# Substitutions in an antibody Fv against a Rothia HEAT repeat domain-containing protein

Target, a HEAT repeat domain-containing protein from Rothia (residues unprefixed): MGEELKRVVAYKLLSADRDTVIDGLMEMVFAVGDVTWVSEQLCEQADSADTGVSSLAITCFGHLAQLHQQVGDTSRIFQLLRDKHRSPVPDIRGAAEDAMEDISVFMGIDLRKK

Starting Fv (heavy chain H:, light chain L:, each numbered sequentially): VH: EVQLVQSGAEVKKPGSSVKVSCKASGGRFAYYAFSWVRQAPGQGLEWMGGILPIIGTANYAQKFQGRVTITADESTSTAYMELSSLRSEDTAVYYCARDKHYLSSLYSGLGSWGQGTLVTVSS VL: NFMLTQPHSVSESPGKTVTISCTRSSGSIKYNPVYWYQQRPGSAPTTVIYRNDERPSGVPDRFSGSIDSSSNSASLTISGLKTEDEADYYCQSHDRRLRQGVFGGGTKLTVL

Computed backbone of the complex, before any changes:
């Protein structure tokens, strides 16, 4: 059951159609319970050339923090968020700010105080 | 395009509560953030709070913390706002509004607006 | 915690250009996008600018938005003013740490 859902999501994330990729992101964040696996997929999508996809993927780390009080490999994820917070692209910076704020609220960790 | 249809006008006594509904037509109700905004006669817009139904947790403006409850019912595609301990200054038009993007953070901008619900609080 | 300050009123003639300012008192406007709403008398608000400078479908291209990080402010610019543009205009932004949405006080635009 869990493996089949991951397989379905993985196919959606490979789609050329933006709406299909967005569906995959929503399904994995809210239906796949394996935070480590979900967080790995979010890291890949955070580098998408489609800014709508990449900004949503970055925002979803905040949703993981809210739903699970964890985001996966904190060393990797926190560094990713700090890097995206310095992005020259406004939507990417804004998504990173959203995720960092959610992590602060739901996990009690302030990534900007380093 | 989503349509947001709100419940009808209400007249309430001080100290009572009011619950306003906002039914969304269109797809994927649970994945959009909904906000509640009020406007007292002759006054500006005031944000009250919001909810992302798939998460189910609401966030409230500090001014209304403890008096407002915002909920969502996925089965009926309806958001609700309940304001308790009503006072005359709570007389206002209450709007629901929805973000245009999936899974946007709560308190993001509002894409679509309901028609408004007049709540009058008088003795 | 923060305020958004707008002028109480602005006026301009048809065909001209008006700019409505929205200044944020604390926290960076750069990281907290600004939204603009139009409200005609007796009507619900409608969104004219989404996330600083995006125009929703159906909003004329004479409406534009911008931000200026150095003054910590946003601007709504309406060119080619029409009498139908006469309305109240509100800016909105957010404090993401406190999970708060905040509206400006509103600006009445009169088209003379």

All structures and binding effects here are computed predictions, not measurements.

## Trial 1

Q: H:Y102 in CDR-H3 rests against target residues I22 and M26. What does H:Y102R do?

A: Predicted affinity is lower, and no reliable pose emerges. A charged side chain probably covers this nonpolar patch less well than the ring does.

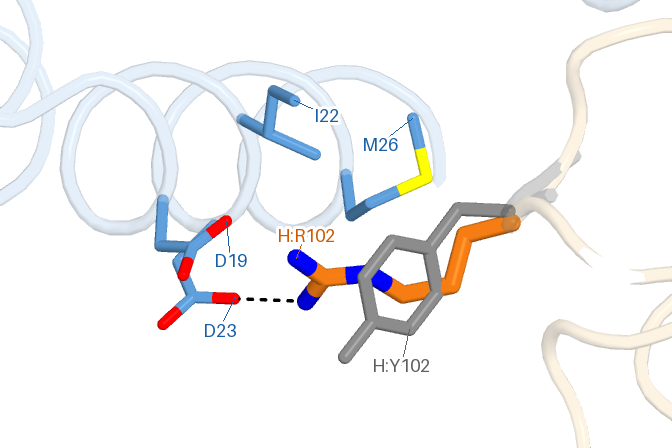
H:Y102R near D19, I22, D23 and M26, with the old side chain gray, the new one orange and target residues blue. In every panel, a dashed line is a polar contact in that particular model; some don't hold up in repeat predictions, and the text doesn't count them.

## Trial 2

Q: L:R96 in CDR-L3 forms a salt bridge with D98 and touches E101. How does L:R96E fare?

A: The predicted effect is strongly negative. The new contacts are uncertain, but glutamate would lose the salt bridge and likely repel both acidic neighbors.

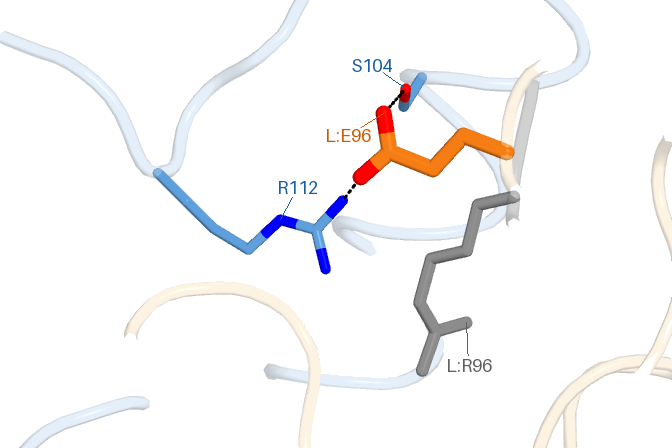
L:R96E with S104 and R112, the old binder overlaid on the new pose.

## Trial 3

Q: H:R28 in CDR-H1 pairs with D23, while H:Y102 covers I22 and M26. What follows from H:R28K plus H:Y102E?

A: Predicted affinity is lower. The complex cannot be placed with confidence, and neither substitution can be blamed individually.

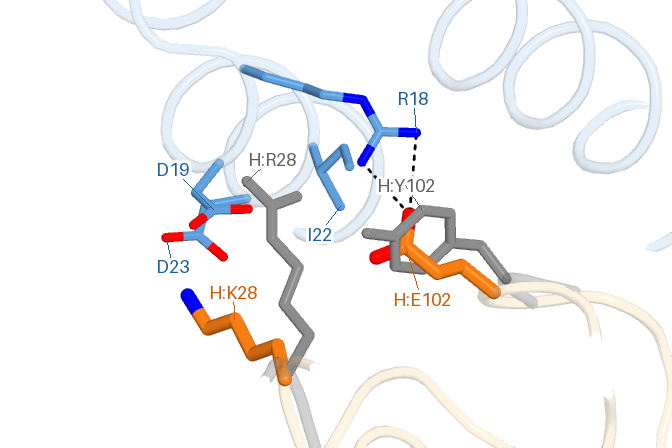
H:Y102E and H:R28K with R18, D19, I22 and D23, old and new binders superimposed.

## Trial 4

Q: H:Y31 in CDR-H1 touches M26. H:L103 in CDR-H3 contacts M26, F30, L56 and H63, and L:R96 pairs with D98. What do H:Y31W, H:L103I and L:R96V do together?

A: Predicted affinity is much lower, with no dependable geometry. Losing the L:R96 charge is a plausible cause, given trial 2, though the other substitutions may contribute.

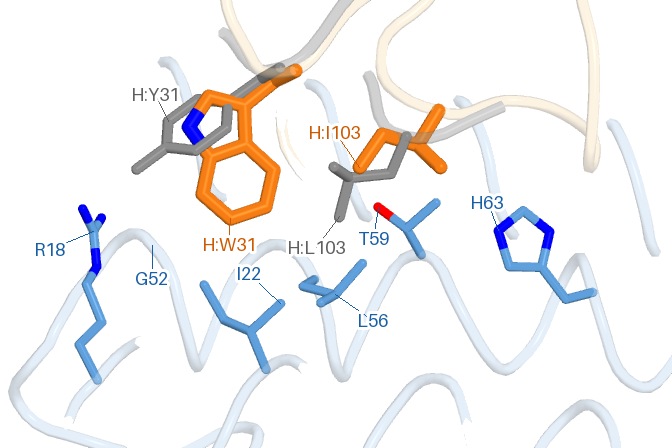
H:L103I and H:Y31W with I22, L56, T59 and H63, old and new binders superimposed.

## Trial 5

Q: H:I55 in CDR-H2 lies against F30 and Q66. What is the effect of H:I55F?

A: Predicted affinity is essentially unchanged, so the parent sequence stays. Phenylalanine keeps F30 and exchanges Q66 for L67, apparently an even trade.

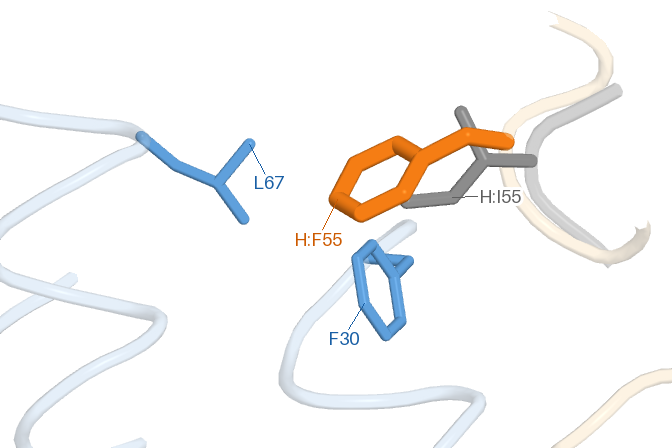
H:I55F with F30 and L67, the old binder overlaid on the new pose.

## Trial 6

Q: H:Y31 touches M26, and L:R97 in CDR-L3 holds E101 through a salt bridge and a backbone hydrogen bond. How do H:Y31I and L:R97Y fare?

A: The predicted effect is strongly negative, and the pose is uncertain. Tyrosine cannot replace the charge pair with E101, which may explain part of the loss.

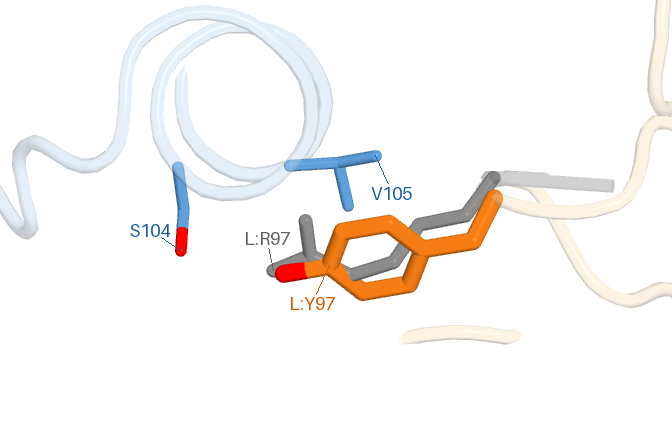
L:R97Y with S104 and V105, old and new binders superimposed.

## Trial 7

Q: H:R28 pairs with D23, H:I54 in CDR-H2 touches F30, and H:S105 in CDR-H3 hydrogen-bonds to D98. What comes of H:R28Y, H:I54M and H:S105R?

A: Predicted affinity is far lower. The polar links to D23 and D98 may be disrupted, but without a trustworthy structure the cause stays open.

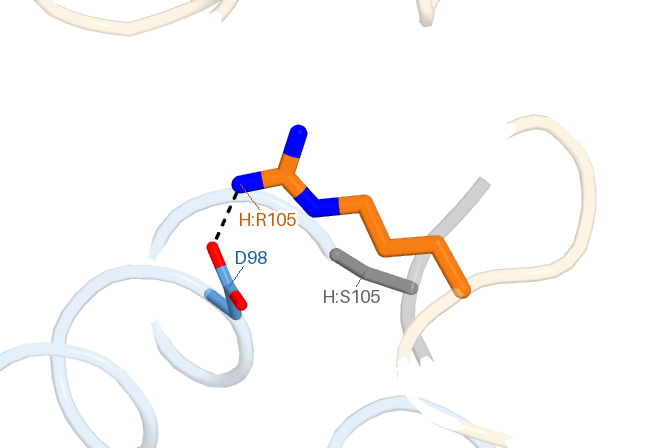
H:S105R with D98.

## Trial 8

Q: H:R28 pairs with D23, H:Y102 covers I22 and M26, and L:R51 in CDR-L2 grazes D91. What do H:R28K, H:Y102R and L:R51E do?

A: The predicted effect is strongly negative, with no clear binding mode. H:Y102R is already unfavorable alone, and a glutamate near acidic D91 may add repulsion.

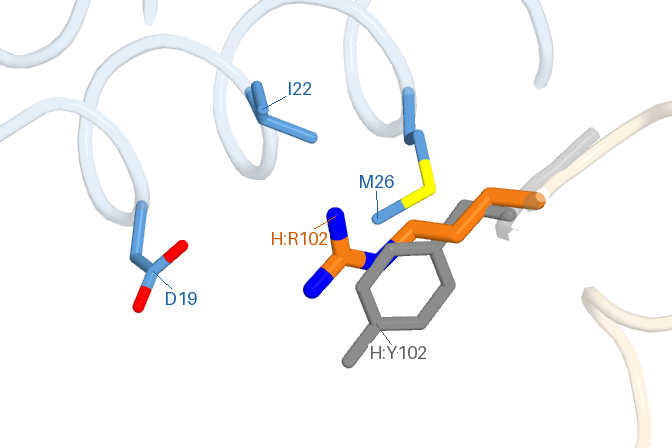
H:Y102R with D19, I22 and M26.

## Trial 9

Q: H:L103 sits among M26, F30, L56 and H63, with its backbone hydrogen-bonded to H63. What happens with H:L103G?

A: Predicted affinity is higher, and this becomes the parent sequence. Glycine gives up the side-chain packing but keeps the H63 bond, while H:Y31 gains contact with D23. Less bulk or a more flexible backbone may let the loop settle better.

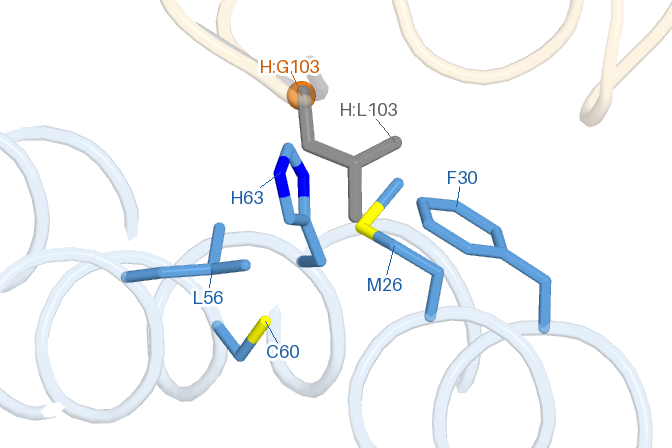
H:L103G with M26, F30, L56, C60 and H63.

## Trial 10

Q: H:Y31 now hydrogen-bonds to D23 and lies against D23 and M26. What does H:Y31R do?

A: The predicted effect is positive, and the substitution is carried forward. Arginine forms a salt bridge with D23 and lies along I22 and M26, so its charged tip and long stem seem to suit this mixed surface. Elsewhere, L:R96 gains V105 and H:I54 loses F30.

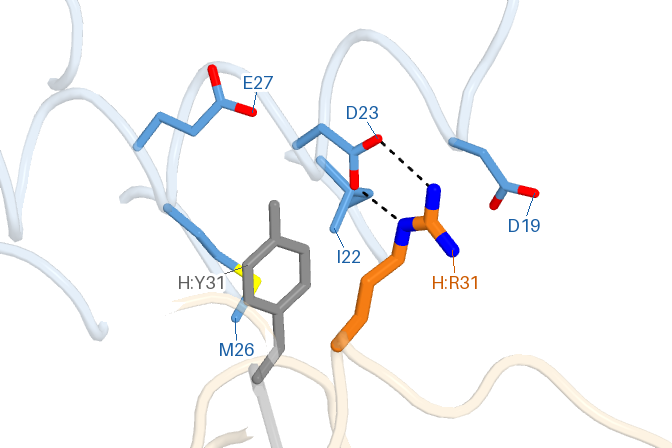
H:Y31R with D19, I22, D23, M26 and E27.

## Trial 11

Q: H:I55 touches F30, H:L106 in CDR-H3 has no consistent partner, and L:E54 in CDR-L2 sits near the similarly charged D91. How do H:I55F, H:L106Y and L:E54R fare?

A: Predicted affinity is higher, and all three enter the parent sequence. H:F55 keeps F30, while H:Y106 contacts D98 and hydrogen-bonds to D102. L:R54 forms a salt bridge with D91 and bonds to the P90 backbone, and L:R99 gains links to Q66 and D102. A better match to the acidic surface probably helps, though no single substitution can take the credit.

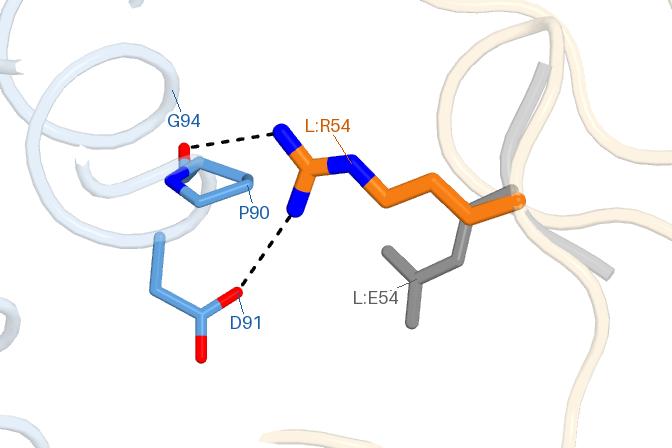
L:E54R with P90, D91 and G94.

## Trial 12

Q: L:R97 now rests on V105 and hydrogen-bonds to its backbone. What follows from L:R97G?

A: Predicted affinity is much lower. Glycine only brushes Q66 and F106, and L:R96 also loses V105. The arginine appears to hold this part of CDR-L3 against the target.

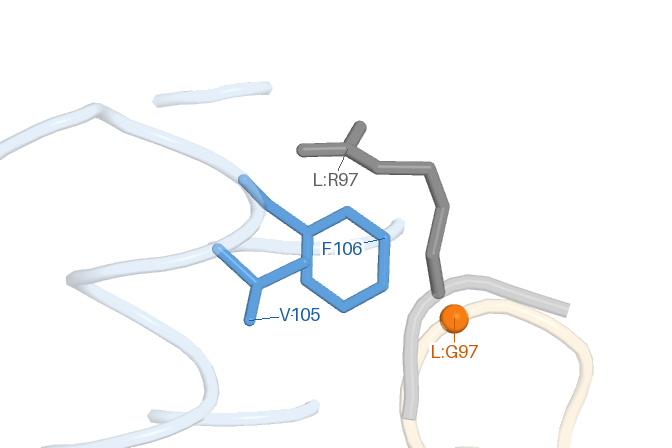
L:R97G with V105 and F106.

## Trial 13

Q: L:P33 in CDR-L1 makes only marginal contact with D98. What is the effect of L:P33N?

A: The predicted effect is strongly negative. Asparagine gains a hydrogen bond to D98, but L:R51 loses its bond to the G94 backbone. Proline's rigidity may help position the neighboring residues.

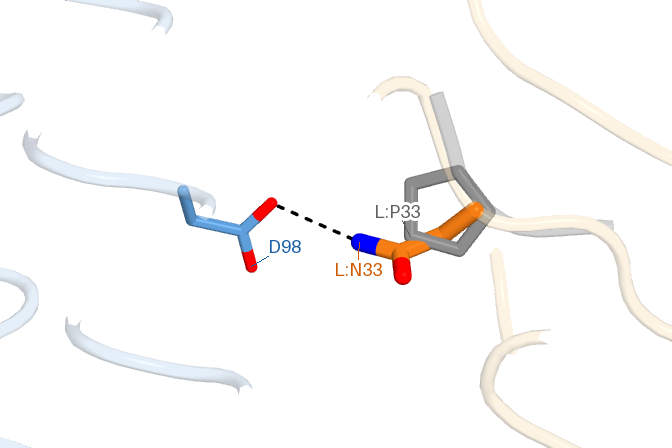
L:P33N with D98.

## Trial 14

Q: H:Y102 now hydrogen-bonds to D19 and touches I22, while H:S105 skims H63 and Q66. What do H:Y102E and H:S105L do together?

A: Predicted affinity is higher, and both are kept. H:L105 packs against F30 and H63. H:E102 keeps I22 and pairs with R18, despite lying near acidic D19, which H:R31 now engages.

H:Y102E also appears in the unfavorable pair of trial 3, so either its value depends on context or the leucine outweighs its cost.

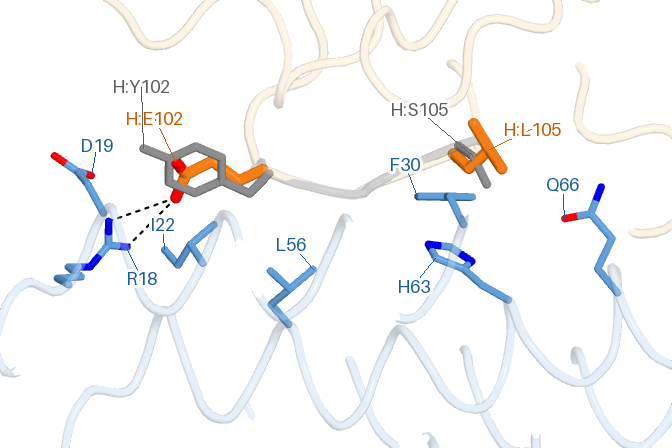
H:Y102E and H:S105L with R18, D19, I22, F30 and H63.

## Trial 15

Q: H:L105 lies against F30 and H63. What happens when H:L105S restores the serine?

A: Predicted affinity is far lower. Serine hydrogen-bonds to D102, but the leucine's packing disappears, and H:L52 in CDR-H2 loses M26 and F30. This isolates the leucine as important in the parent sequence, probably because it completes a nonpolar cluster around F30.

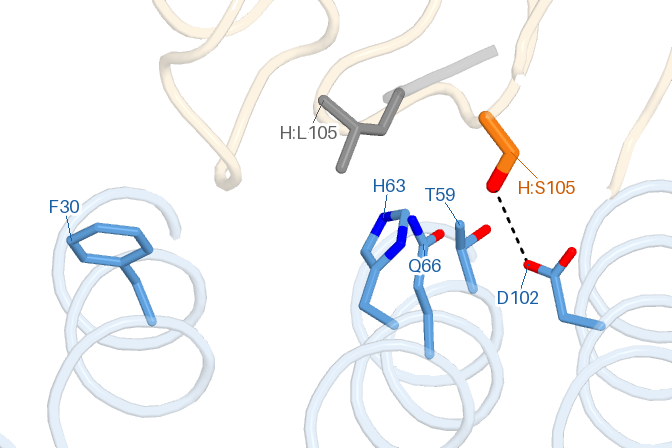
H:L105S with F30, T59, H63, Q66 and D102.

## Trial 16

Q: L:Y31 in CDR-L1 touches E101 and R112, L:R54 engages P90 and D91, and L:R99 in CDR-L3 lies against Q66 and F106. What comes of L:Y31D, L:R54Y and L:R99I?

A: The predicted effect is strongly negative. L:D31 pairs with R112, hydrogen-bonds to S104 and touches V105, but L:Y54 finds no stable partner and L:I99 scarcely reaches Q66. H:R31 also loses D19. Removing two arginines and adding an acid plausibly suits this acidic surface poorly.

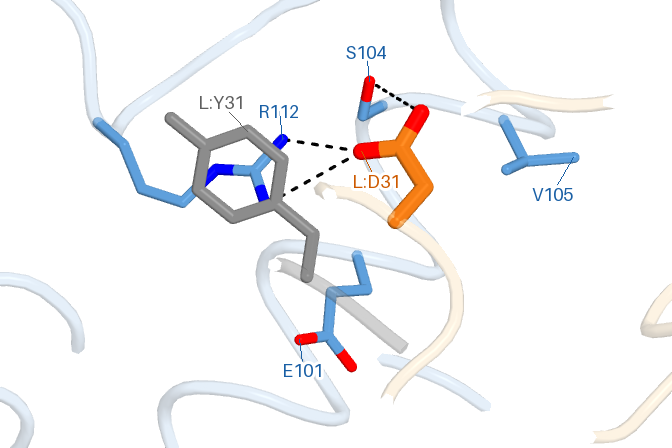
L:Y31D with E101, S104, V105 and R112.

## Trial 17

Q: H:R31 pairs with D19 and D23 and covers I22 and M26. L:Y31 touches E101 and R112, and L:R54 pairs with D91. How do H:R31N, L:Y31S and L:R54E fare?

A: The predicted effect is about neutral, and the parent sequence stays. H:N31 hydrogen-bonds to D23 and keeps M26, L:S31 hydrogen-bonds to E101, and L:E54 again faces D91. H:R28 gains a salt bridge with D23, while H:E102 loses its bridge to R18. The contacts do not fully explain why the lost charge pairs cost so little.

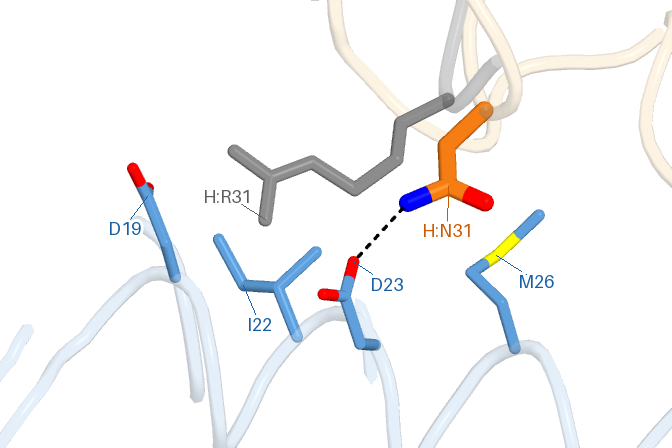
H:R31N with D19, I22, D23 and M26.

## What the predictions favor

The best design comes from trial 14 and carries H:Y31R, H:I55F, H:Y102E, H:L103G, H:S105L, H:L106Y and L:E54R. Its predicted affinity is far higher than the starting design's, and its interface is modelled with confidence.

Final sequence: VH: EVQLVQSGAEVKKPGSSVKVSCKASGGRFARYAFSWVRQAPGQGLEWMGGILPIFGTANYAQKFQGRVTITADESTSTAYMELSSLRSEDTAVYYCARDKHEGSLYYSGLGSWGQGTLVTVSS VL: NFMLTQPHSVSESPGKTVTISCTRSSGSIKYNPVYWYQQRPGSAPTTVIYRNDRRPSGVPDRFSGSIDSSSNSASLTISGLKTEDEADYYCQSHDRRLRQGVFGGGTKLTVL

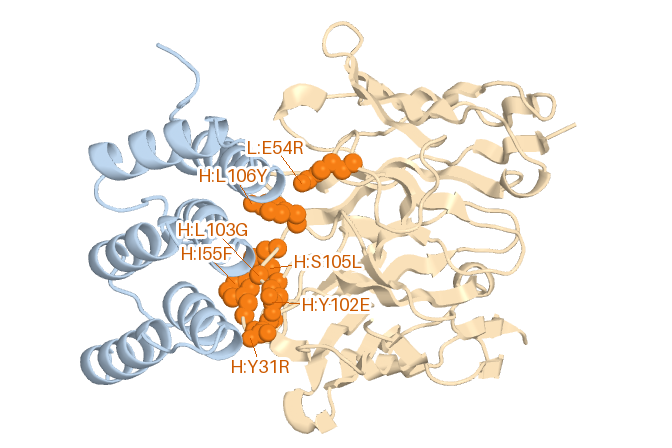
The final complex, with the target pale blue, the binder pale orange and side chains that differ from the start as orange spheres.

Around M26, F30 and H63, the predictions favor nonpolar packing, most clearly from H:L105, alongside H:L52, H:I54 and H:F55. At H:103 they prefer glycine to leucine, with the backbone bonded to H63.

Along the acidic stretch from D91 to D102, they favor positive charges and hydrogen-bond donors, notably L:R96, with L:R51 and H:Y106 also in contact. L:R97 appears to anchor the neighboring V105. Near D23, arginine is preferred to tyrosine at H:31, although both it and L:R54 are replaceable in one combination.

The predictions argue against stripping arginines from CDR-L3, especially by putting an acid at L:96, and against trading L:P33 or H:L105 for a small polar residue, even one that gains a hydrogen bond.